# Editing a minibinder against an Immunity protein 30 domain

The surface this binder covers has an acidic side and a more hydrophobic side. On the first, the target's Asp20 and Asp24 flank Tyr23, near a polar patch of Glu62, Asp66, Asp93 and Ser94. On the second, its Leu124, Pro125, Val126 and Val129 form a nonpolar ridge. The target is an Immunity protein 30 domain-containing protein from Enterobacterales, and the binder is a helical minibinder of 83 residues.

Target sequence: MYKEFDLCITDFSNDNEPGDYWYDCGIVECSRILSKFNELDWSNLFDVLEHKSIFWKIRLVECLGDLKNSHELNIILTLIDTDDYDLFISCVDSLRSIGSHSLSEDDLNKINDKIYHLEQNASLPVKSVLDSFSHKFKRK

Starting binder: DLEAFFTYDDFLRFLREASGPMRRARRRVREIFGRLMGGDPDERMDERSFRERAEEHGIELDEDEELFIRVFFEEMRRRRRRR

Co-folded model of the target and the binder:
């Protein structure tokens, strides 16, 4: 299934503006393929991540968040350690969907510190997503 | 409470900017705005009028859809203040 996923996602991985079809249809189609992944498929995906473009990684993370398995969480935690603004934000949004109760306190602190730094110059849509994550995981 | 008027084109421009970061609500919210405003691109609405029309059409919003729409209205209010 990995090759089928790669073929599905590649046409949308050329830049950071994948278009209306991606957001309306492409994410659903590629997520359906991920839902059929066996352990070998996930292993293959994890092994190739570092060789993929930043745009491919962003499209992948946009397909994550609702699979309800440890593999999607592990991929997001690997990719969230990035200097790329768009990849980090996409990872935060997908973690928000997973319900990040399995995140360590150290991971949460690192993520929230970076959110604080980044949201100073963020657009209103981005700031709102980042604030939603921080509020959800700072229950005081 | 500052009212800001917007058109369907204002929404479509915002949608492009918000599609990545707010992708989870995008499809449903695009459907809603298309249904309520897509027939007249020159129509100007404010938040109150939009919400009244949505209620008249029996539209109920989940948490992510409500966040998207509130962010859109806040962006429209910010643009009004800058002018």
């Amino acid at each position: 299934m990995y090759k089928e996923f790669d073929l599905c996602i590649t046409d949308f991985s050329n830049d950071n503006e994948p278009g209306d079809y991606w957001y309306d249809c492409g994410i659903v189609e590629c997520s359906r393929i991920l839902s059929k992944f066996n352990e070998l498929d996930w292993s293959n995906l994890f092994d190739v991540l570092e060789h993929k473009s930043i745009f491919w990684k962003i499209r992948l993370v946009e397909c994550l968040g609702d699979l309800k398995n440890s593999h999607e969480l592990n991929i997001i935690l690997t990719l969230i350690d990035t200097d790329d603004y768009d990849l980090f934000i996409s990872c935060v949004d997908s973690l928000r969907s997973i319900g990040s109760h399995s995140l360590s306190e150290d991971d949460l602190n690192k993520i929230n510190d970076k959110i604080y730094h980044l949201e100073q110059n963020a657009s209103l849509p981005v700031k709102s997503v980042l604030d939603s994550f921080s509020h959800k995981f700072k229950r005081k | 409470d500052l009212e800001a008027f917007f058109t369907y084109d204002d929404f479509l421009r915002f949608l492009r900017e918000a599609s990545g970061p707010m992708r989870r609500a995008r499809r449903r919210v695009r459907e809603i705005f298309g249904r309520l405003m897509g027939g007249d691109p020159d129509e100007r609405m404010d938040e109150r009028s939009f919400r009244e029309r949505a209620e008249e059409h029996g539209i109920e919003l989940d948490e992510d859809e409500e966040l998207f729409i509130r962010v859109f209205f806040e962006e429209m209010r910010r643009r009004r203040r800058r002018r």

Every structure and binding effect described here is computed, not measured. Each variant edits the reference, meaning the best design so far, and its edits are carried forward only if it becomes the new reference.

## The binder's first loop and the nonpolar ridge

The first variant has glutamate in place of Ala18, arginine in place of Ala54 and leucine in place of Val71. Ala18 rests on the target's Pro125, Val71 rests on its Leu124 and Pro125, and Ala54 makes no lasting contact. This set is predicted to underperform the reference by far. No reliable bound arrangement emerges. Larger side chains may crowd the ridge, but no single edit can be blamed.

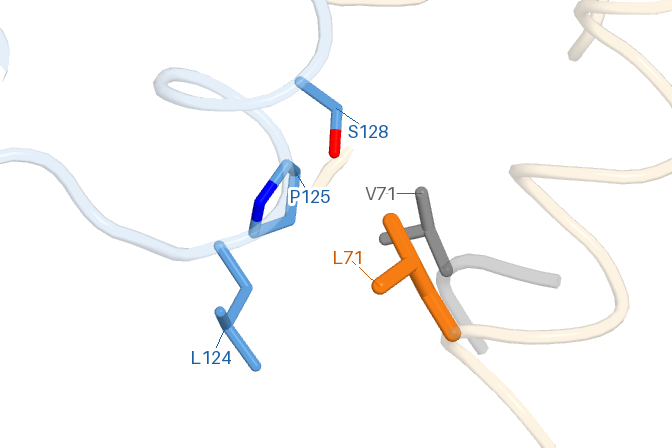
Leucine (orange) in place of the binder's Val71 (gray), with the target's Leu124, Pro125 and Ser128 in blue. Dashes in these pictures mark polar contacts in a single prediction; only those that persist from model to model count as bonds in the text.

Next comes glycine in place of Ser19, a loop residue lying against the target's Tyr23. The edit is a predicted gain for binding, and this variant becomes the reference. Gly19 only grazes Tyr23, but the backbones of the binder's Gly20 and Met22 now hydrogen-bond to the target's Tyr23 and Asp93, respectively. Glycine's flexibility probably lets the loop settle, outweighing losses such as the salt bridge from the binder's Arg24 to Asp93.

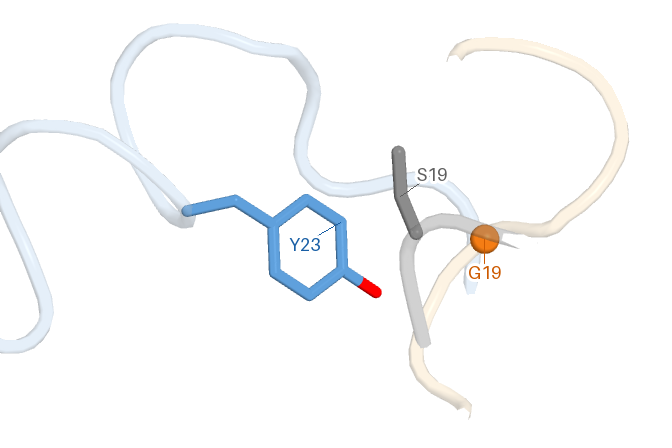
Glycine in place of Ser19, beside the target's Tyr23.

Now take valine in place of Gly19, valine in place of Pro21 and glutamine in place of Asp64. On the target, Gly19 brushes Tyr23, Pro21 sits against Pro125 and Val126, and Asp64 forms a salt bridge with Arg96. The variant gives a large loss of predicted affinity. Val19 leans on Tyr23, but the Gly20 hydrogen bond, the Val126 contact and the Arg96 salt bridge all disappear. Any of these could contribute.

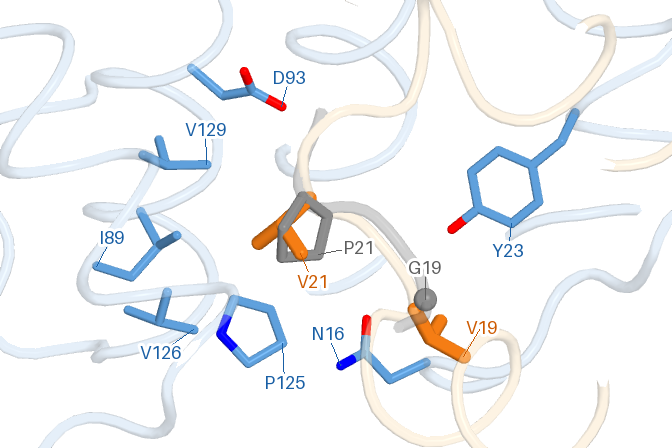
Valines in place of Pro21 and Gly19, with the target's Tyr23, Pro125 and Val126.

Another variant has lysine in place of Val71, which lies against the target's Leu124 and Pro125. Owing to this edit, the modelled complex weakens greatly. The binder can no longer be placed with confidence, which suggests that a long, charged side chain suits the nonpolar ridge poorly.

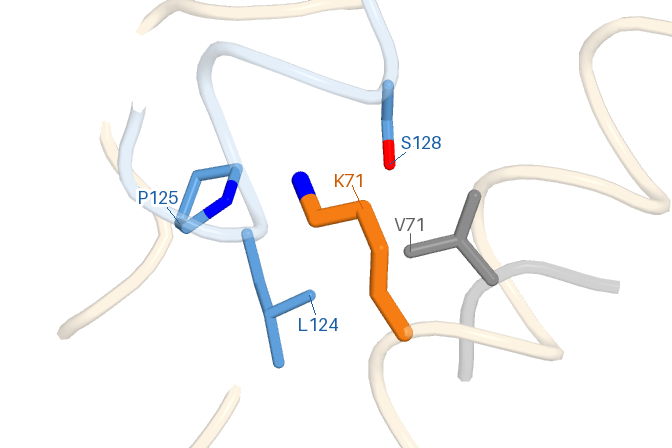
Lysine in place of Val71, with the target's Leu124, Pro125 and Ser128.

On the same helix, valine goes in place of Ile69, which has no consistent contact with the target. In terms of predicted binding, this is neither a gain nor a loss. Val69 also stays clear of the target, and the reference keeps its isoleucine.

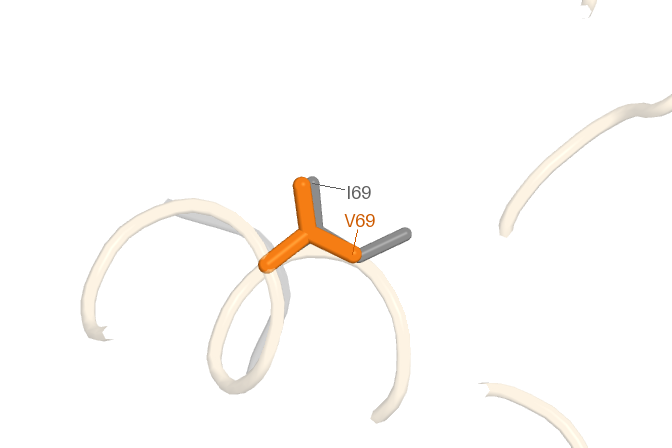
Valine in place of Ile69, with no target residue close enough to draw.

Consider alanine in place of Pro21 with proline in place of Arg27. Pro21 touches the target's Pro125 and Val126, while Arg27 just reaches its Asp24 and Val28. The pair roughly matches the reference in predicted binding and is not kept. Ala21 retains the Pro125 contact, and Pro27 skims the target's Tyr23 and Asp24. Both edits may be mild, or their effects may cancel.

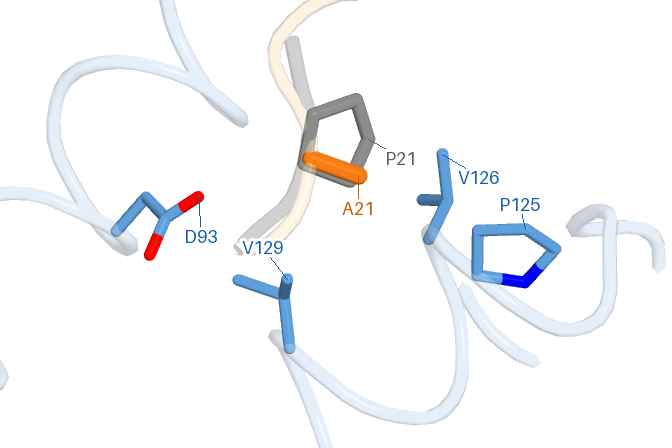
Alanine in place of Pro21, near the target's Pro125 and Val126.

Alanine in place of Pro21 returns, now with alanine in place of Val71. Both old residues rest on the ridge around the target's Pro125. The pair is a computed gain for binding and joins the reference. Ala21 stays on Pro125, while Ala71 lightly touches the target's Leu124 and Ser128. The binder's Met22, Arg27 and Arg30 gain packing against the target's Ser128, Asp24 and Asp20, respectively. Smaller side chains may let the binder seat more closely, though neither edit is tested alone.

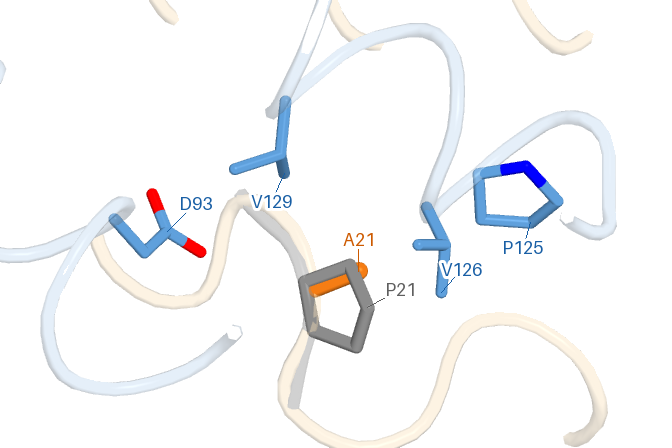
Alanine in place of Pro21, with the target's Asp93, Pro125, Val126 and Val129.

## The flanks of the interface

In the binder's first helix, arginine goes in place of Leu15, which makes no lasting target contact. Predicted affinity stays about level, so Leu15 remains. Arg15 forms a salt bridge with the target's Asp24, but the binder's Arg27 loses its packing there and its Arg30 lets go of the target's Asp20. The new charge pair seems to be offset by these losses.

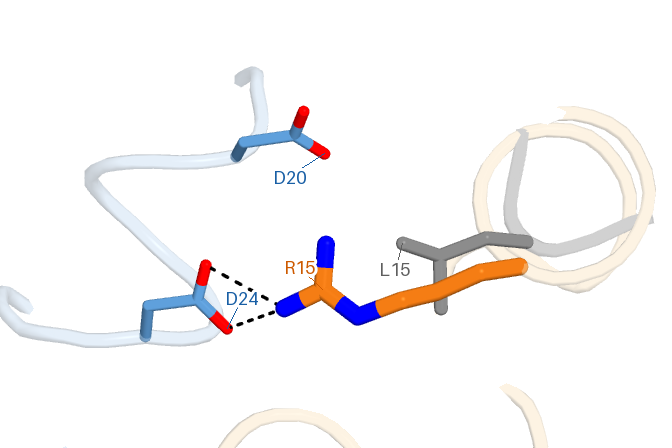
Arginine in place of Leu15, with the target's Asp20 and Asp24.

Back in the loop, isoleucine goes in place of Gly19, which grazes the target's Tyr23. With this edit, the complex is predicted to weaken sharply. Ile19 makes only glancing contact with the target's Asn16 and Tyr23, and the binder's Gly20 loses its hydrogen bond. That bond also vanishes in the variant containing Val19, so a branched side chain here probably disturbs the loop's shape.

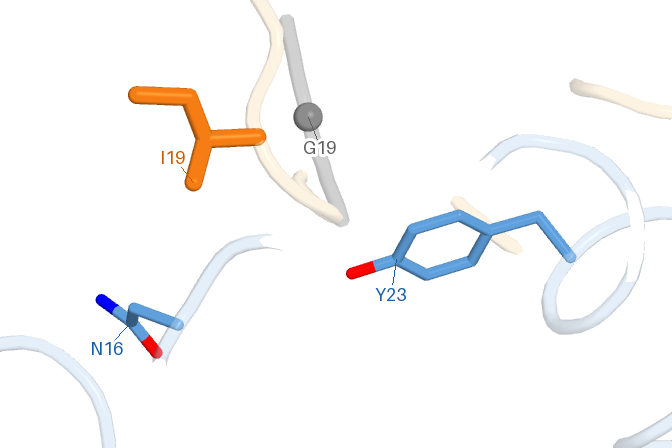
Isoleucine in place of Gly19, with the target's Asn16 and Tyr23.

The next variant has glutamine in place of Arg27 and threonine in place of Leu67. Arg27 lies against the target's Asp24 and hydrogen-bonds to its backbone, while Leu67 covers the target's Ser128 and Ser132. For predicted binding, this is a long step backward. There is no dependable bound structure, so contacts cannot say which edit is responsible.

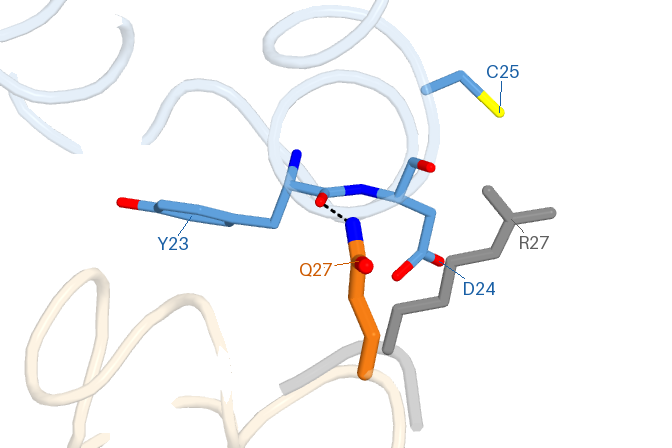
Glutamine in place of Arg27, with the target's Tyr23, Asp24 and Cys25.

Now leucine goes in place of Met22 and tyrosine in place of Ala71. Met22 touches the target's Pro125 and Ser128 and bonds through its backbone to Asp93; Ala71 brushes the target's Leu124 and Ser128. The pair is expected to fall far short of the reference. Leu22 keeps the backbone bond and shifts to the target's Val129. Tyr71 presses on Leu124 and Ser128 and hydrogen-bonds to the target's Asp131. Despite these new contacts, its bulk may hinder close seating, though its effect is not isolated.

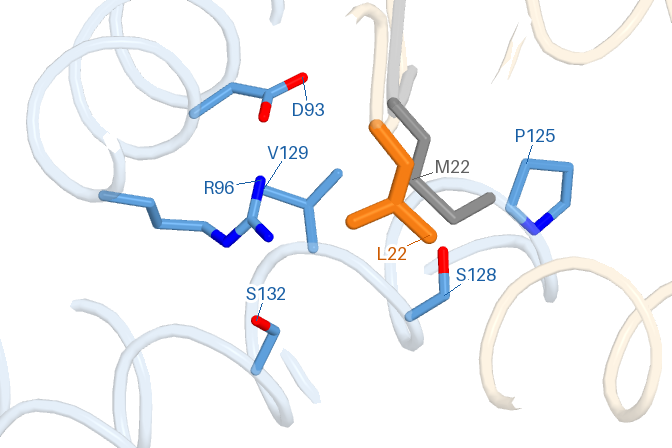
Leucine in place of Met22, with the target's Asp93, Pro125, Ser128 and Val129.

## The binder's second helix and the acidic side

One variant combines asparagine in place of Arg24, glycine in place of Arg27 and glutamate in place of Leu67. On the target, Arg24 pairs with Asp66 and bonds to Ser97, Arg27 holds Asp24, and Leu67 covers Ser128 and Ser132. The combination is a large predicted loss for binding. Asn24 keeps the Ser97 bond without the salt bridge, and Gly27 hardly reaches Asp24. Glu67 pairs with the target's Arg96, which the binder's Asp64 gives up. Making the binder more negative against an acidic surface is a plausible cause.

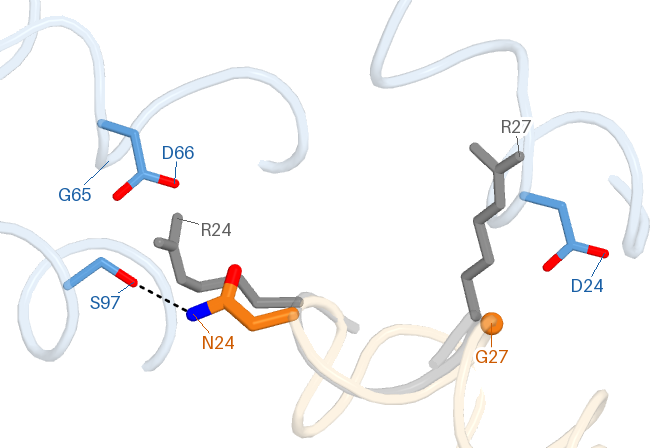
Asparagine in place of Arg24 and glycine in place of Arg27, with the target's Asp24, Asp66 and Ser97.

Next are leucine in place of Phe14 and proline in place of Arg23. Phe14 rests on the target's Pro125. Arg23 forms a salt bridge with the target's Asp93 and hydrogen-bonds to its Ser94 and to the backbone of its Val61, Glu62 and Leu64. Predicted affinity drops steeply, and no trustworthy complex emerges. Proline cannot supply arginine's bonds, which is a likely reason, although Leu14 may contribute.

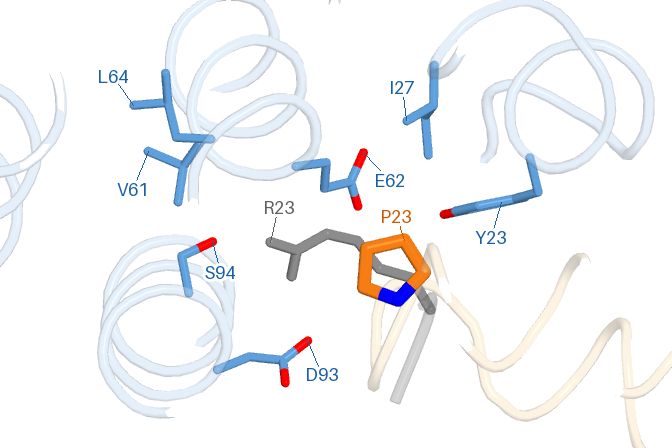
Proline in place of Arg23, with the target's Val61, Glu62, Leu64, Asp93 and Ser94.

Lysine in place of Arg23 changes that same network on its own. Owing to this edit, the computed complex is much weaker. Lys23 still contacts the target's Glu62 and Ser94, and a backbone hydrogen bond links it to Asp93, but the salt bridge and the bonds to the Val61, Glu62 and Leu64 backbone are gone. Positive charge is apparently not enough: the site seems to need arginine's flat guanidinium group, which donates hydrogen bonds in several directions.

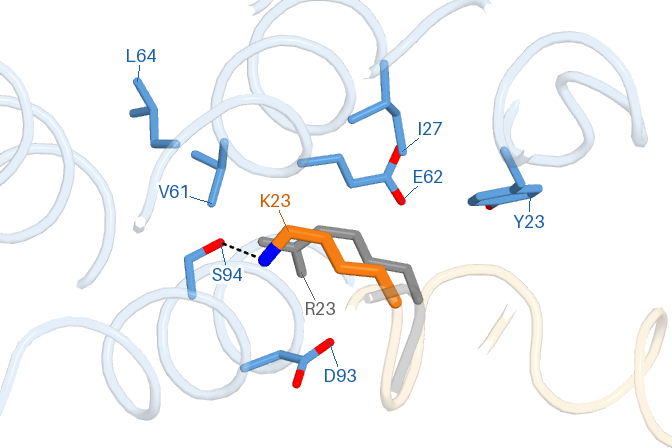
Lysine in place of Arg23, with the target's Glu62, Asp93 and Ser94.

Further along, leucine goes in place of Val29, which has no stable contact with the target. In terms of predicted binding, this is a step backward. Leu29 makes no such contact either, so the interface offers no explanation.

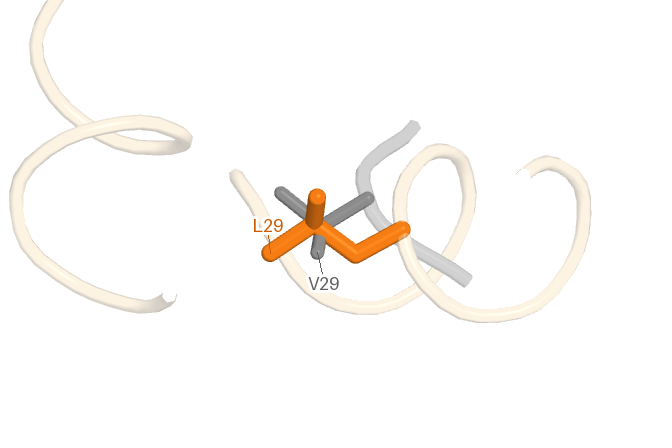
Leucine in place of Val29, with no target residue near enough to show.

## Where the loop meets the second helix

Take leucine in place of Met22, proline in place of Arg27 and glutamine in place of Arg78. Met22 contacts the target's Asp93, Pro125 and Ser128, Arg27 holds its Asp24, and Arg78 has no lasting partner there. This set is predicted to outperform the reference and replaces it. Leu22 keeps the Asp93 backbone bond and meets the target's Val129, Pro27 rests on Asp24, and Gln78 grazes the target's Leu124. The binder's Ala21 and Ala71 now pack against the ridge at Val126 and Leu124, which may reflect a snugger fit. Leu22 also appears in a far poorer variant and Pro27 in a neutral one, so the credit belongs to the combination.

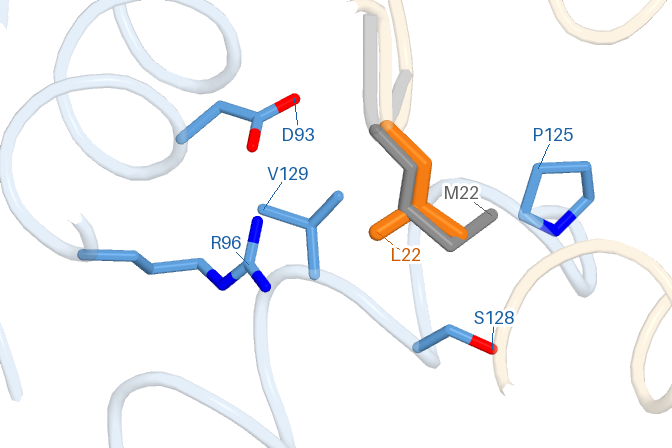
Leucine in place of Met22, near the target's Asp93, Pro125 and Val129.

Proline then goes in place of Gly20, whose backbone hydrogen-bonds to the target's Tyr23. The edit is a large loss for modelled binding. Pro20 lies against Tyr23 without that bond, and the binder's Leu22 loses its backbone bond to the target's Asp93. Proline's rigid ring and missing amide hydrogen probably disrupt the loop's fit.

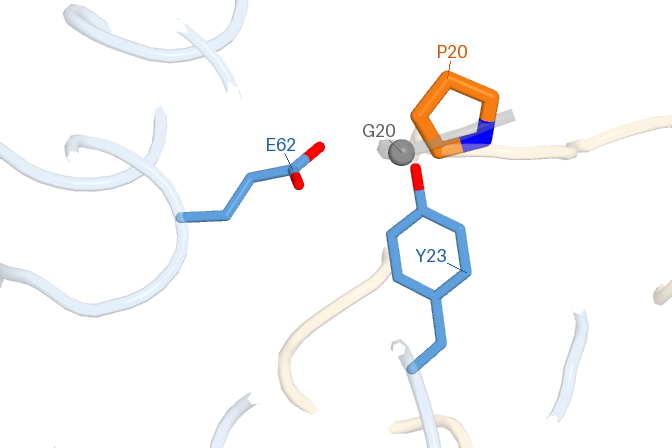
Proline in place of Gly20, with the target's Tyr23 and Glu62.

## The whole interface

The best design carries Gly19, Ala21, Leu22, Pro27, Ala71 and Gln78. It is predicted to bind far better than the starting binder, with a confidently modelled interface.

Final binder: DLEAFFTYDDFLRFLREAGGALRRARPRVREIFGRLMGGDPDERMDERSFRERAEEHGIELDEDEELFIRAFFEEMRQRRRRR

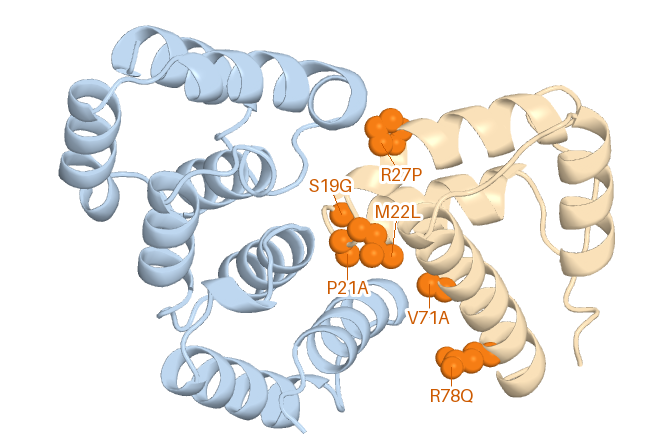
The final complex, with the target pale blue, the binder pale orange and the side chains that differ from the start as orange spheres.

On the acidic side, the predictions favor arginine at binder position 23, bridging the target's Asp93, Ser94 and the backbone around Glu62. Around it, the binder's Arg24, Arg26 and Arg30 pair with target aspartates, and its Asp64 pairs with the target's Arg96. In the loop, they favor glycines at positions 19 and 20, which appear to let the backbone bond to the target's Tyr23 and Asp93.

Against the nonpolar ridge, the favored design places alanines at binder positions 18, 21 and 71, alongside the larger hydrophobic Phe14 and Leu22. The predictions argue against replacing Arg23 even with lysine, putting a branched residue at 19 or proline at 20, and placing lysine at 71 or leucine at 29. Less directly, the combined edits also warn against bulk at 71 and against making the binding face more negative.